# Fitting a minibinder to ribosome-binding factor A

This site on bacterial ribosome-binding factor A mixes nonpolar side chains with glutamates, lysines and arginines, spread over helices and strands. A binder has to cover the greasy parts without stranding charged groups away from water.

Target sequence: MERRKERLRELLKQEIANLILYHLKDPRLKEVVVTRIELSPDMKDMTVYYTTLTEGEEEKIQKALEQAKGFIRHQLMKSLDIKYVPNMRFKFDKELKQMERLWEKMS

Starting 70-residue minibinder: MSETEREIERILRLVMDPDATVEELEAELEEAIRELQSSEEPKRNPRIRLLLLAAIQEIIKELAERRAAQ

In silico complex, binder last:
């Protein structure tokens, strides 16, 4: 029940992060760090939160991620042996990026 | 696997454990903050630093949710 949703969320996060890092050819996507995933209550939709290693390319990275959805979805179906992957949306994790800036000032 | 990567895994496992106590989460948060501030790996590896920060954020969120449920 609740544990199954949490396990799916973590499995999706790990696989999506792996695909983005190793299986997409756009070199800008190597800067992407997947930070968390939210699943809708009915598990039909997911939001993939991410940040980037460097600043300045956020709009291009967002577009590249959105254009990669079909490929990512197809690969998830194959690697996880599932027929239905939640509809995915990519959202920049502004909260985490602000936390990183705070921690950098304090180190 | 590095010490920081082991800490990240420990955090994620603990956050997902329904039997984890508030005390365990608080102790892991303190250890994660110490790792972020004191270890060389997060200083020289921005990907690992961001992953550790994301894990810290998950603990903070979980603690806040437990306090709101009381």
């Amino acid at each position: 029940m609740e544990r199954r949703k949490e396990r799916l969320r973590e499995l999706l996060k790990q696989e999506i992060a792996n695909l983005i890092l190793y299986h997409l050819k756009d070199p800008r996507l190597k800067e992407v760090v997947v930070t968390r995933i939210e699943l809708s209550p009915d598990m039909k939709d997911m939001t993939v939160y991410y940040t980037t290693l460097t600043e300045g390319e956020e709009e291009k990275i967002q577009k590249a991620l959105e254009q990669a959805k079909g490929f990512i979805r197809h690969q998830l179906m194959k690697s996880l042996d599932i027929k239905y992957v939640p509809n995915m949306r990519f959202k920049f994790d502004k909260e985490l990026k602000q936390m990183e800036r705070l921690w950098e000032k304090m180190s | 696997m590095s010490e920081t990567e082991r800490e990240i895994e420990r955090i994620l496992r603990l956050v997902m454990d329904p039997d984890a106590t508030v005390e365990e989460l608080e102790a892991e948060l303190e250890e994660a903050i110490r790792e972020l501030q004191s270890s060389e790996e997060p200083k020289r590896n921005p990907r690992i630093r961001l992953l550790l920060l994301a894990a810290i954020q998950e603990i903070i969120k979980e603690l806040a949710e437990r306090r709101a449920a009381q």

All structures and outcomes here came from computation, not from experiments. Each design was made from the best sequence so far, called the parent sequence. Mutations are always in the binder, and target residues are identified as such.

## Design 1

Arg47Leu + Ala54Ile was predicted to bind far worse. Arg47 had rested against target Leu21 and Val33 and hydrogen-bonded to the backbone of target Lys30 and Val32, while Ala54 sat against target Thr35. No reliable pose emerged. Leucine cannot make those bonds and isoleucine may have been too bulky, so either could have been responsible.

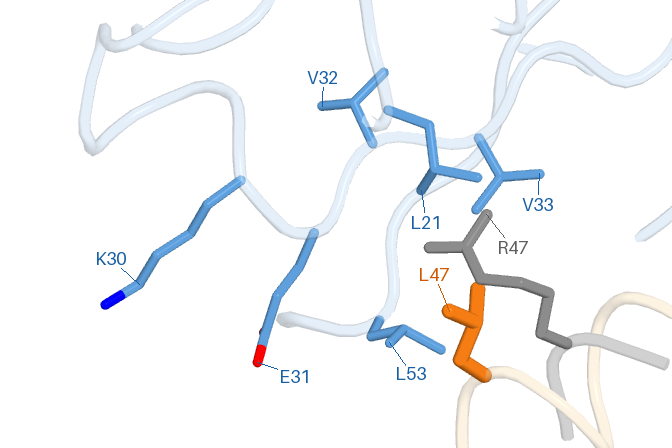
Arg47Leu near target Leu21 and Lys30 to Val33, with the old side chain gray, the new one orange and target residues blue. Here and below, any dashes link polar atoms that lie close in one sampled model; the text counts only contacts that most of the models share.

## Design 2

Met16Leu was expected to enhance affinity and was carried forward. Methionine in helix 1 had only grazed target Glu6 and Arg9. Leucine packed against target Glu6 and Glu10, plausibly fitting their nonpolar stems better, and binder Lys43 gained contact with target Trp103.

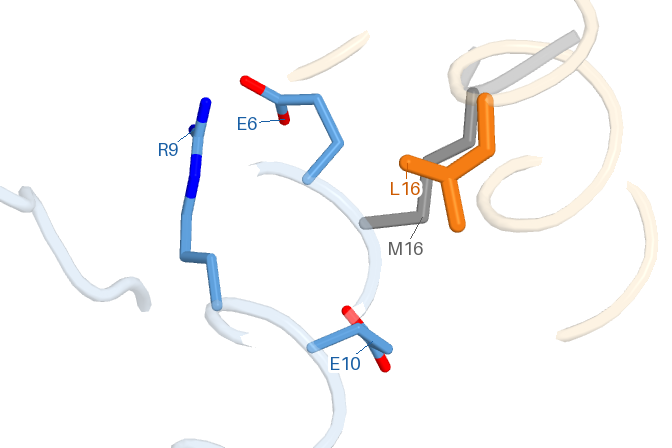
Met16Leu beside target Glu6, Arg9 and Glu10.

## Design 3

Glu7Arg + Leu51Glu reduced predicted affinity and was dropped. Position 7 had no stable contact before or after, whereas position 51 largely lost its packing against target Val33. Placing a carboxylate beside that valine was the likelier cause.

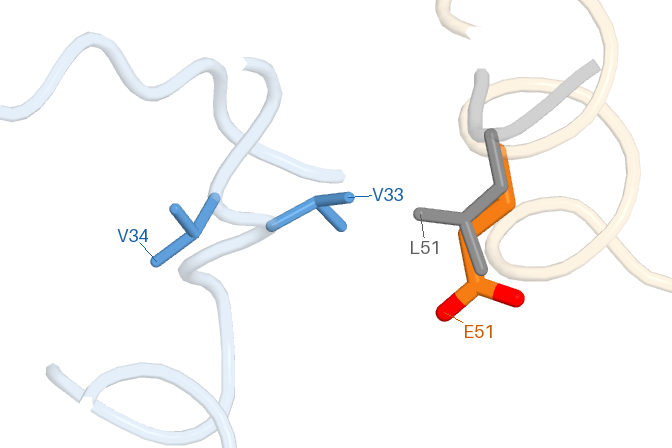
Leu51Glu beside target Val33 and Val34.

## Design 4

With Ala54Pro + Lys61Ile, predicted binding was much worse. Ala54 had touched target Thr35, while Lys61 had no steady partner in this parent sequence. The variant could not be placed reliably, perhaps because proline, lacking a backbone NH, distorted helix 4.

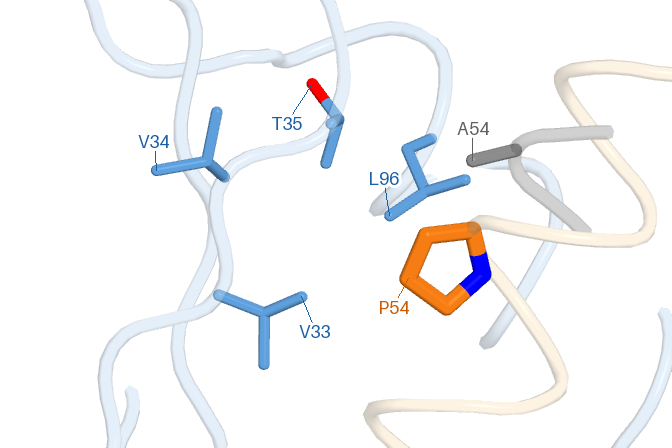
Ala54Pro near target Val33, Thr35 and Leu96.

## Design 5

Leu16Glu + Arg47Trp was expected to reduce affinity sharply, and gave no trustworthy complex. Glutamate would have brought negative charge to target Glu6 and Glu10, and tryptophan could hardly have reproduced arginine's hydrogen bonds to the target backbone. Neither effect was isolated.

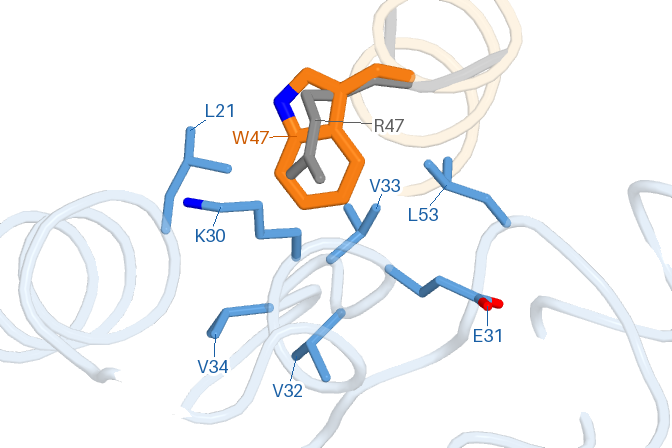
Arg47Trp laid onto the earlier pose, near target Leu21 and Lys30 to Val34.

## Design 6

Lys43Val + Leu50Tyr + Gln57Tyr was predicted to bind far worse. Tyr50 hydrogen-bonded to target Lys97 and Glu100, and Tyr57 to target Glu95. However, positions 43, 50 and 57 lost target Trp103, Val33 and Leu96, respectively, and binder Arg49 lost its salt bridge to target Glu100. The new bonds apparently did not compensate.

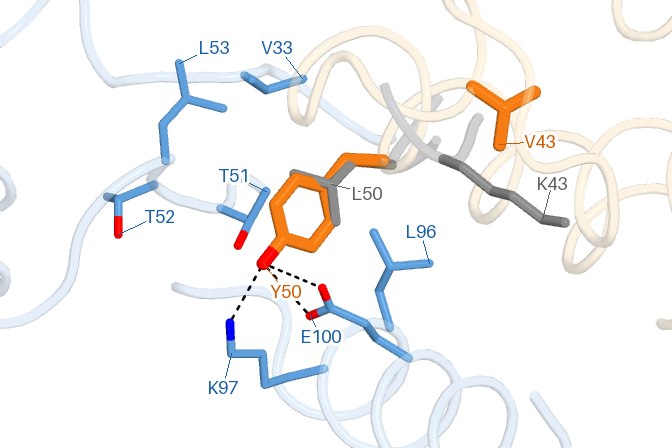
Leu50Tyr + Lys43Val with target Val33, Thr51, Leu53, Lys97 and Glu100.

## Design 7

Expected affinity fell steeply with Leu36Val + Glu58Asp. Position 36 still touched target Trp103 but lost its backbone hydrogen bond to it, and position 58 lost faint contacts with target Thr35 and Arg36. Both replacements are shorter and less favorable in helices, which may have mattered.

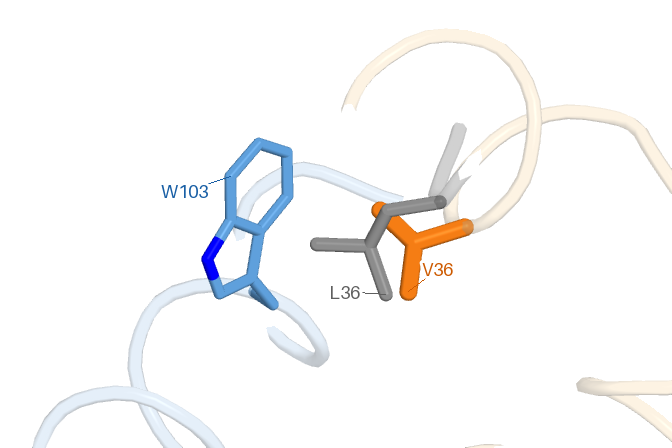
Leu36Val beside target Trp103.

## Design 8

Leu36Phe + Leu51Asn + Ala54Leu was predicted to bind much worse. The original residues had lain against target Trp103, Val33 and Thr35, respectively. Without a dependable pose, crowding at 36 or 54 and added polarity at 51 all remained possible explanations.

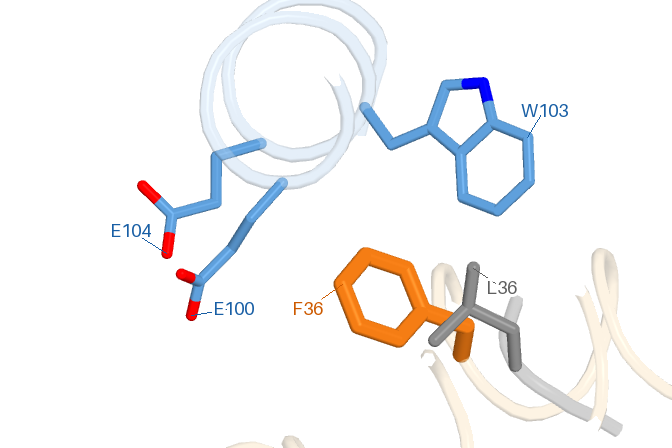
Leu36Phe near target Glu100, Trp103 and Glu104.

## Design 9

Pro46Lys alone was expected to reduce affinity greatly. Proline had packed against target Leu53, and the variant found no convincing binding position. Proline may have helped shape the start of helix 4 in this parent sequence, but the contacts did not settle the cause.

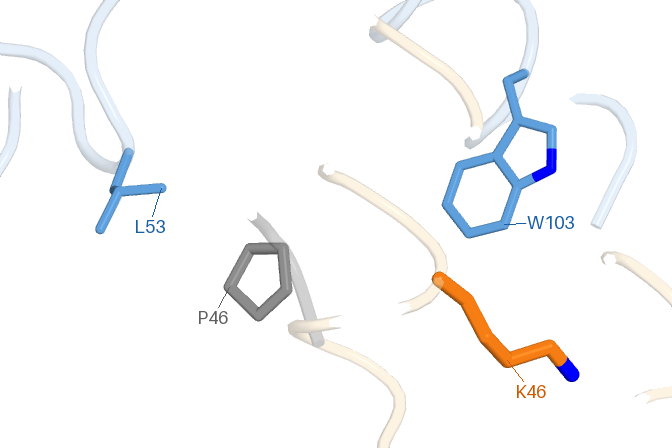
Pro46Lys laid onto the earlier pose, with target Leu53 and Trp103.

## Design 10

Leu12Ile + Lys43Pro + Lys61Val was predicted to bind worse. Ile12 met target Glu10 more firmly, and position 61 remained without a partner. Pro43 lost target Trp103, and binder Leu36's hydrogen bond and Arg49's salt bridge also disappeared, possibly because proline disturbed helix 3.

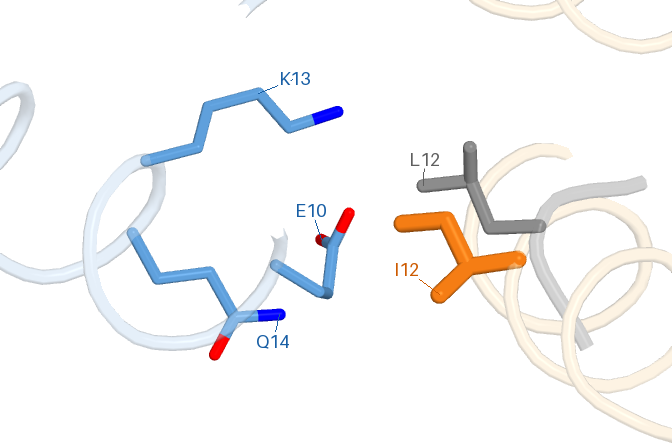
Leu12Ile near target Glu10, Lys13 and Gln14.

## Design 11

Leu36Ile + Arg49Glu + Ala54Trp brought a large reduction in predicted affinity, with no reliable pose. Arg49 had paired with target Glu100, so reversing its charge probably introduced repulsion. Tryptophan may also have crowded target Thr35, and isoleucine may have altered the fit against target Trp103.

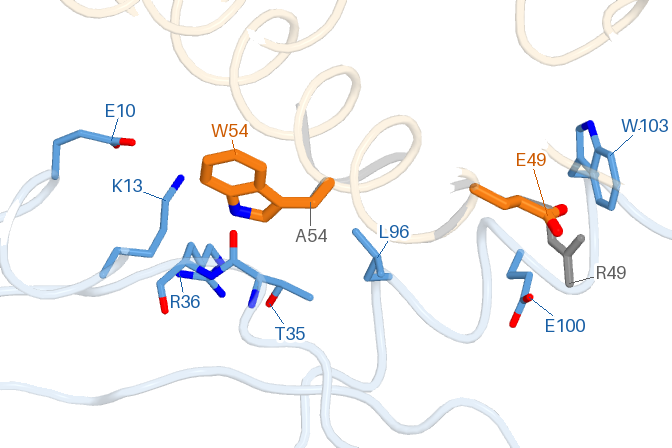
Ala54Trp + Arg49Glu laid onto the earlier pose, near target Thr35, Leu96, Glu100 and Trp103.

## Design 12

Val15Ile + Gln37Met was predicted to bind better and became the parent sequence. Neither position had held a steady contact. Ile15 now brushed target Glu6, while Met37 packed against target Trp103 and Met106. That added nonpolar contact was the likelier benefit, although binder Glu62 also came near the like-charged target Glu6.

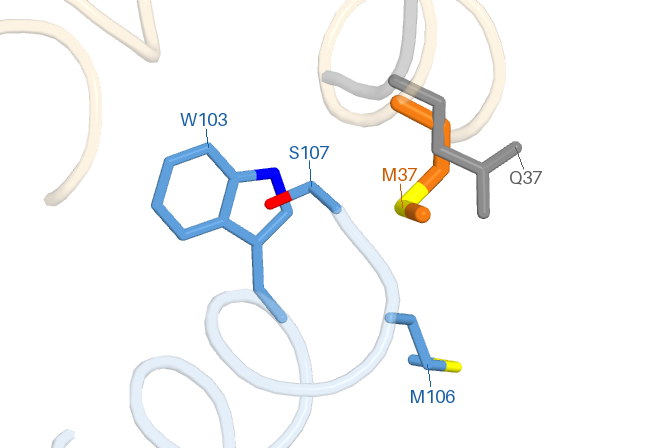
Gln37Met beside target Trp103, Met106 and Ser107.

## Design 13

Leu12Ala + Gln57Met + Lys61Gln left predicted affinity about unchanged and was not kept. Position 57 traded a hydrogen bond to target Arg36 and contact with target Leu96 for packing against target Glu95. Gln61 removed a positive charge near target Arg36, perhaps offsetting that loss. Position 12 stayed marginal.

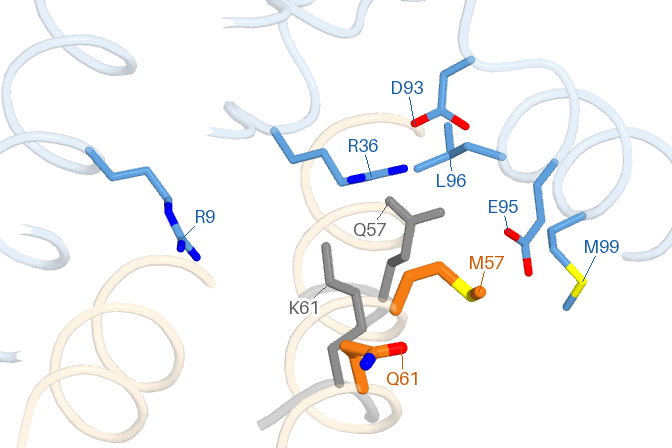
Gln57Met + Lys61Gln near target Arg36, Glu95 and Leu96.

## Design 14

Leu12Ile + Leu53Met + Lys61Arg was expected to enhance affinity, and all three mutations were carried forward. Met53 kept leucine's contacts with target Leu96, Met99 and Glu100, and its longer, flexible chain also reached target Trp103. Ile12 settled against target Glu10, and Arg61 against target Arg36 despite their like charges. No single mutation could be credited.

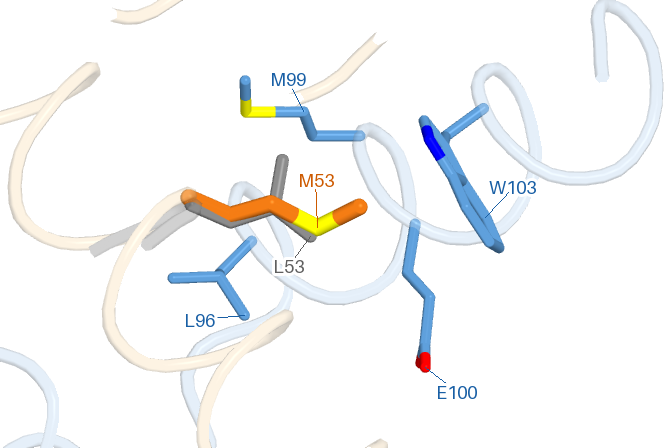
Leu53Met among target Leu96, Met99, Glu100 and Trp103.

## Design 15

Predicted binding was far worse for Pro18Lys + Arg47Ile + Glu58Tyr. The binder adopted a different pose, in which none of the new residues held a steady contact. Losing Arg47's hydrogen bonds and packing was a plausible cause, though Pro18's contact with target Arg3 vanished too.

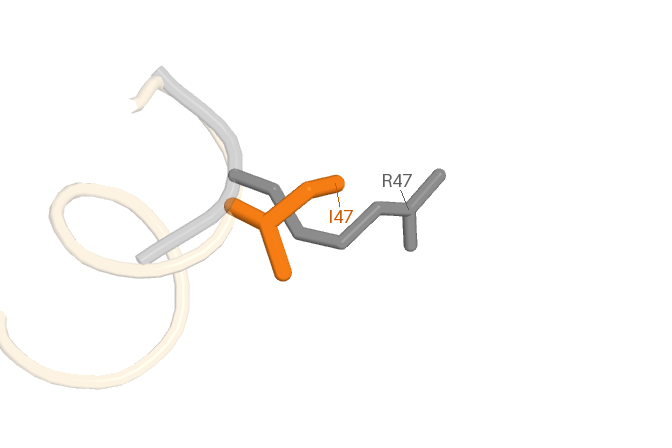
Arg47Ile with the old binder laid onto the new pose and no target residue near enough to draw.

## Design 16

Ile12Arg + Pro42Val + Glu58Gln was predicted to bind about as well as the parent sequence, which stayed. Arg12 retained target Glu10, Gln58 hydrogen-bonded to that glutamate, and Val42 packed against target Trp103. Meanwhile, binder Met37 lost that tryptophan and Gln57 lost its bond to the target Glu95 backbone, so the changes may have cancelled.

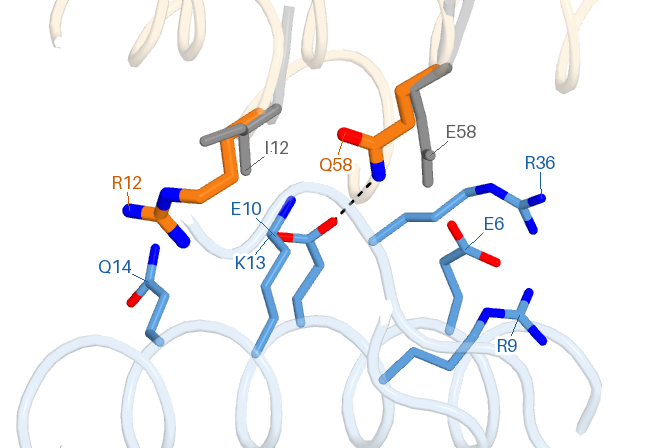
Glu58Gln + Ile12Arg near target Arg9, Glu10, Lys13 and Arg36.

## Design 17

Pro46Lys + Gln57Leu made little difference to expected affinity and was not adopted. Lys46 hydrogen-bonded to the backbone of target Leu53 and formed a salt bridge with target Glu100. Leu57 replaced the hydrogen bond to target Glu95 with packing. Lysine was thus tolerated here, unlike in design 9, possibly owing to the newer parent sequence or to Leu57.

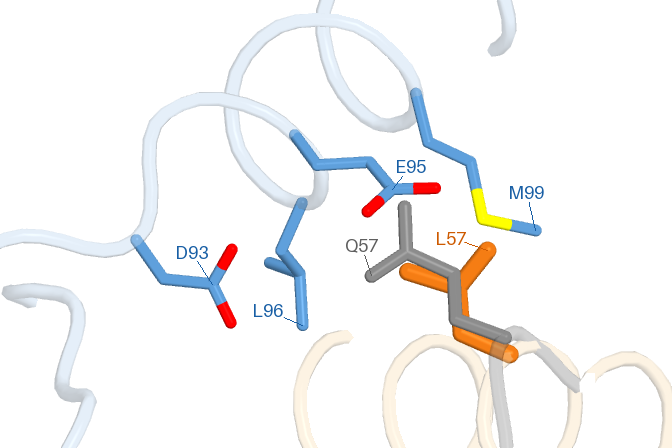
Gln57Leu near target Glu95, Leu96 and Met99.

## What this target wants from a binder

Design 14 was the best overall and was predicted to bind far better than the start. It carried Leu12Ile + Val15Ile + Met16Leu + Gln37Met + Leu53Met + Lys61Arg.

Final sequence: MSETEREIERIIRLILDPDATVEELEAELEEAIRELMSSEEPKRNPRIRLLLMAAIQEIIRELAERRAAQ

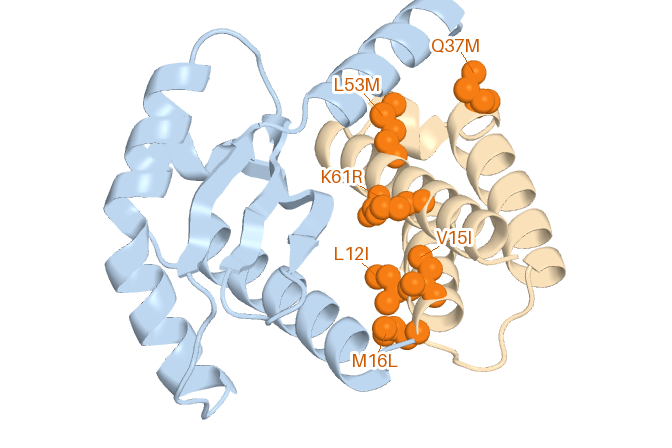
The final complex, with the target pale blue, the binder pale orange and side chains that differ from the start as orange spheres.

The predictions favored an interface centered on helix 4. It had arginine at 47 to bond with the target backbone, arginine at 49 to pair with target Glu100, leucines at 50 and 51 over target Val33, and a small alanine at 54 against target Thr35.

Around that core, they favored nonpolar coverage: Leu36, Met37 and Met53 around target Trp103, and Ile12 and Leu16 along the target helix bearing Glu6 and Glu10. Only Leu16's benefit was shown in isolation, and positions 12, 57, 58 and 61 accepted some variety.

Predicted affinity suffered in designs that replaced Arg47 or Leu36, reversed the charge at 49, made 51 polar, enlarged 54, or put proline at 43 or 54. Those mutations all came in combinations, so each is a risk to avoid rather than a proven cause. Extra hydrogen bonds brought no predicted gain when existing contacts were lost alongside them.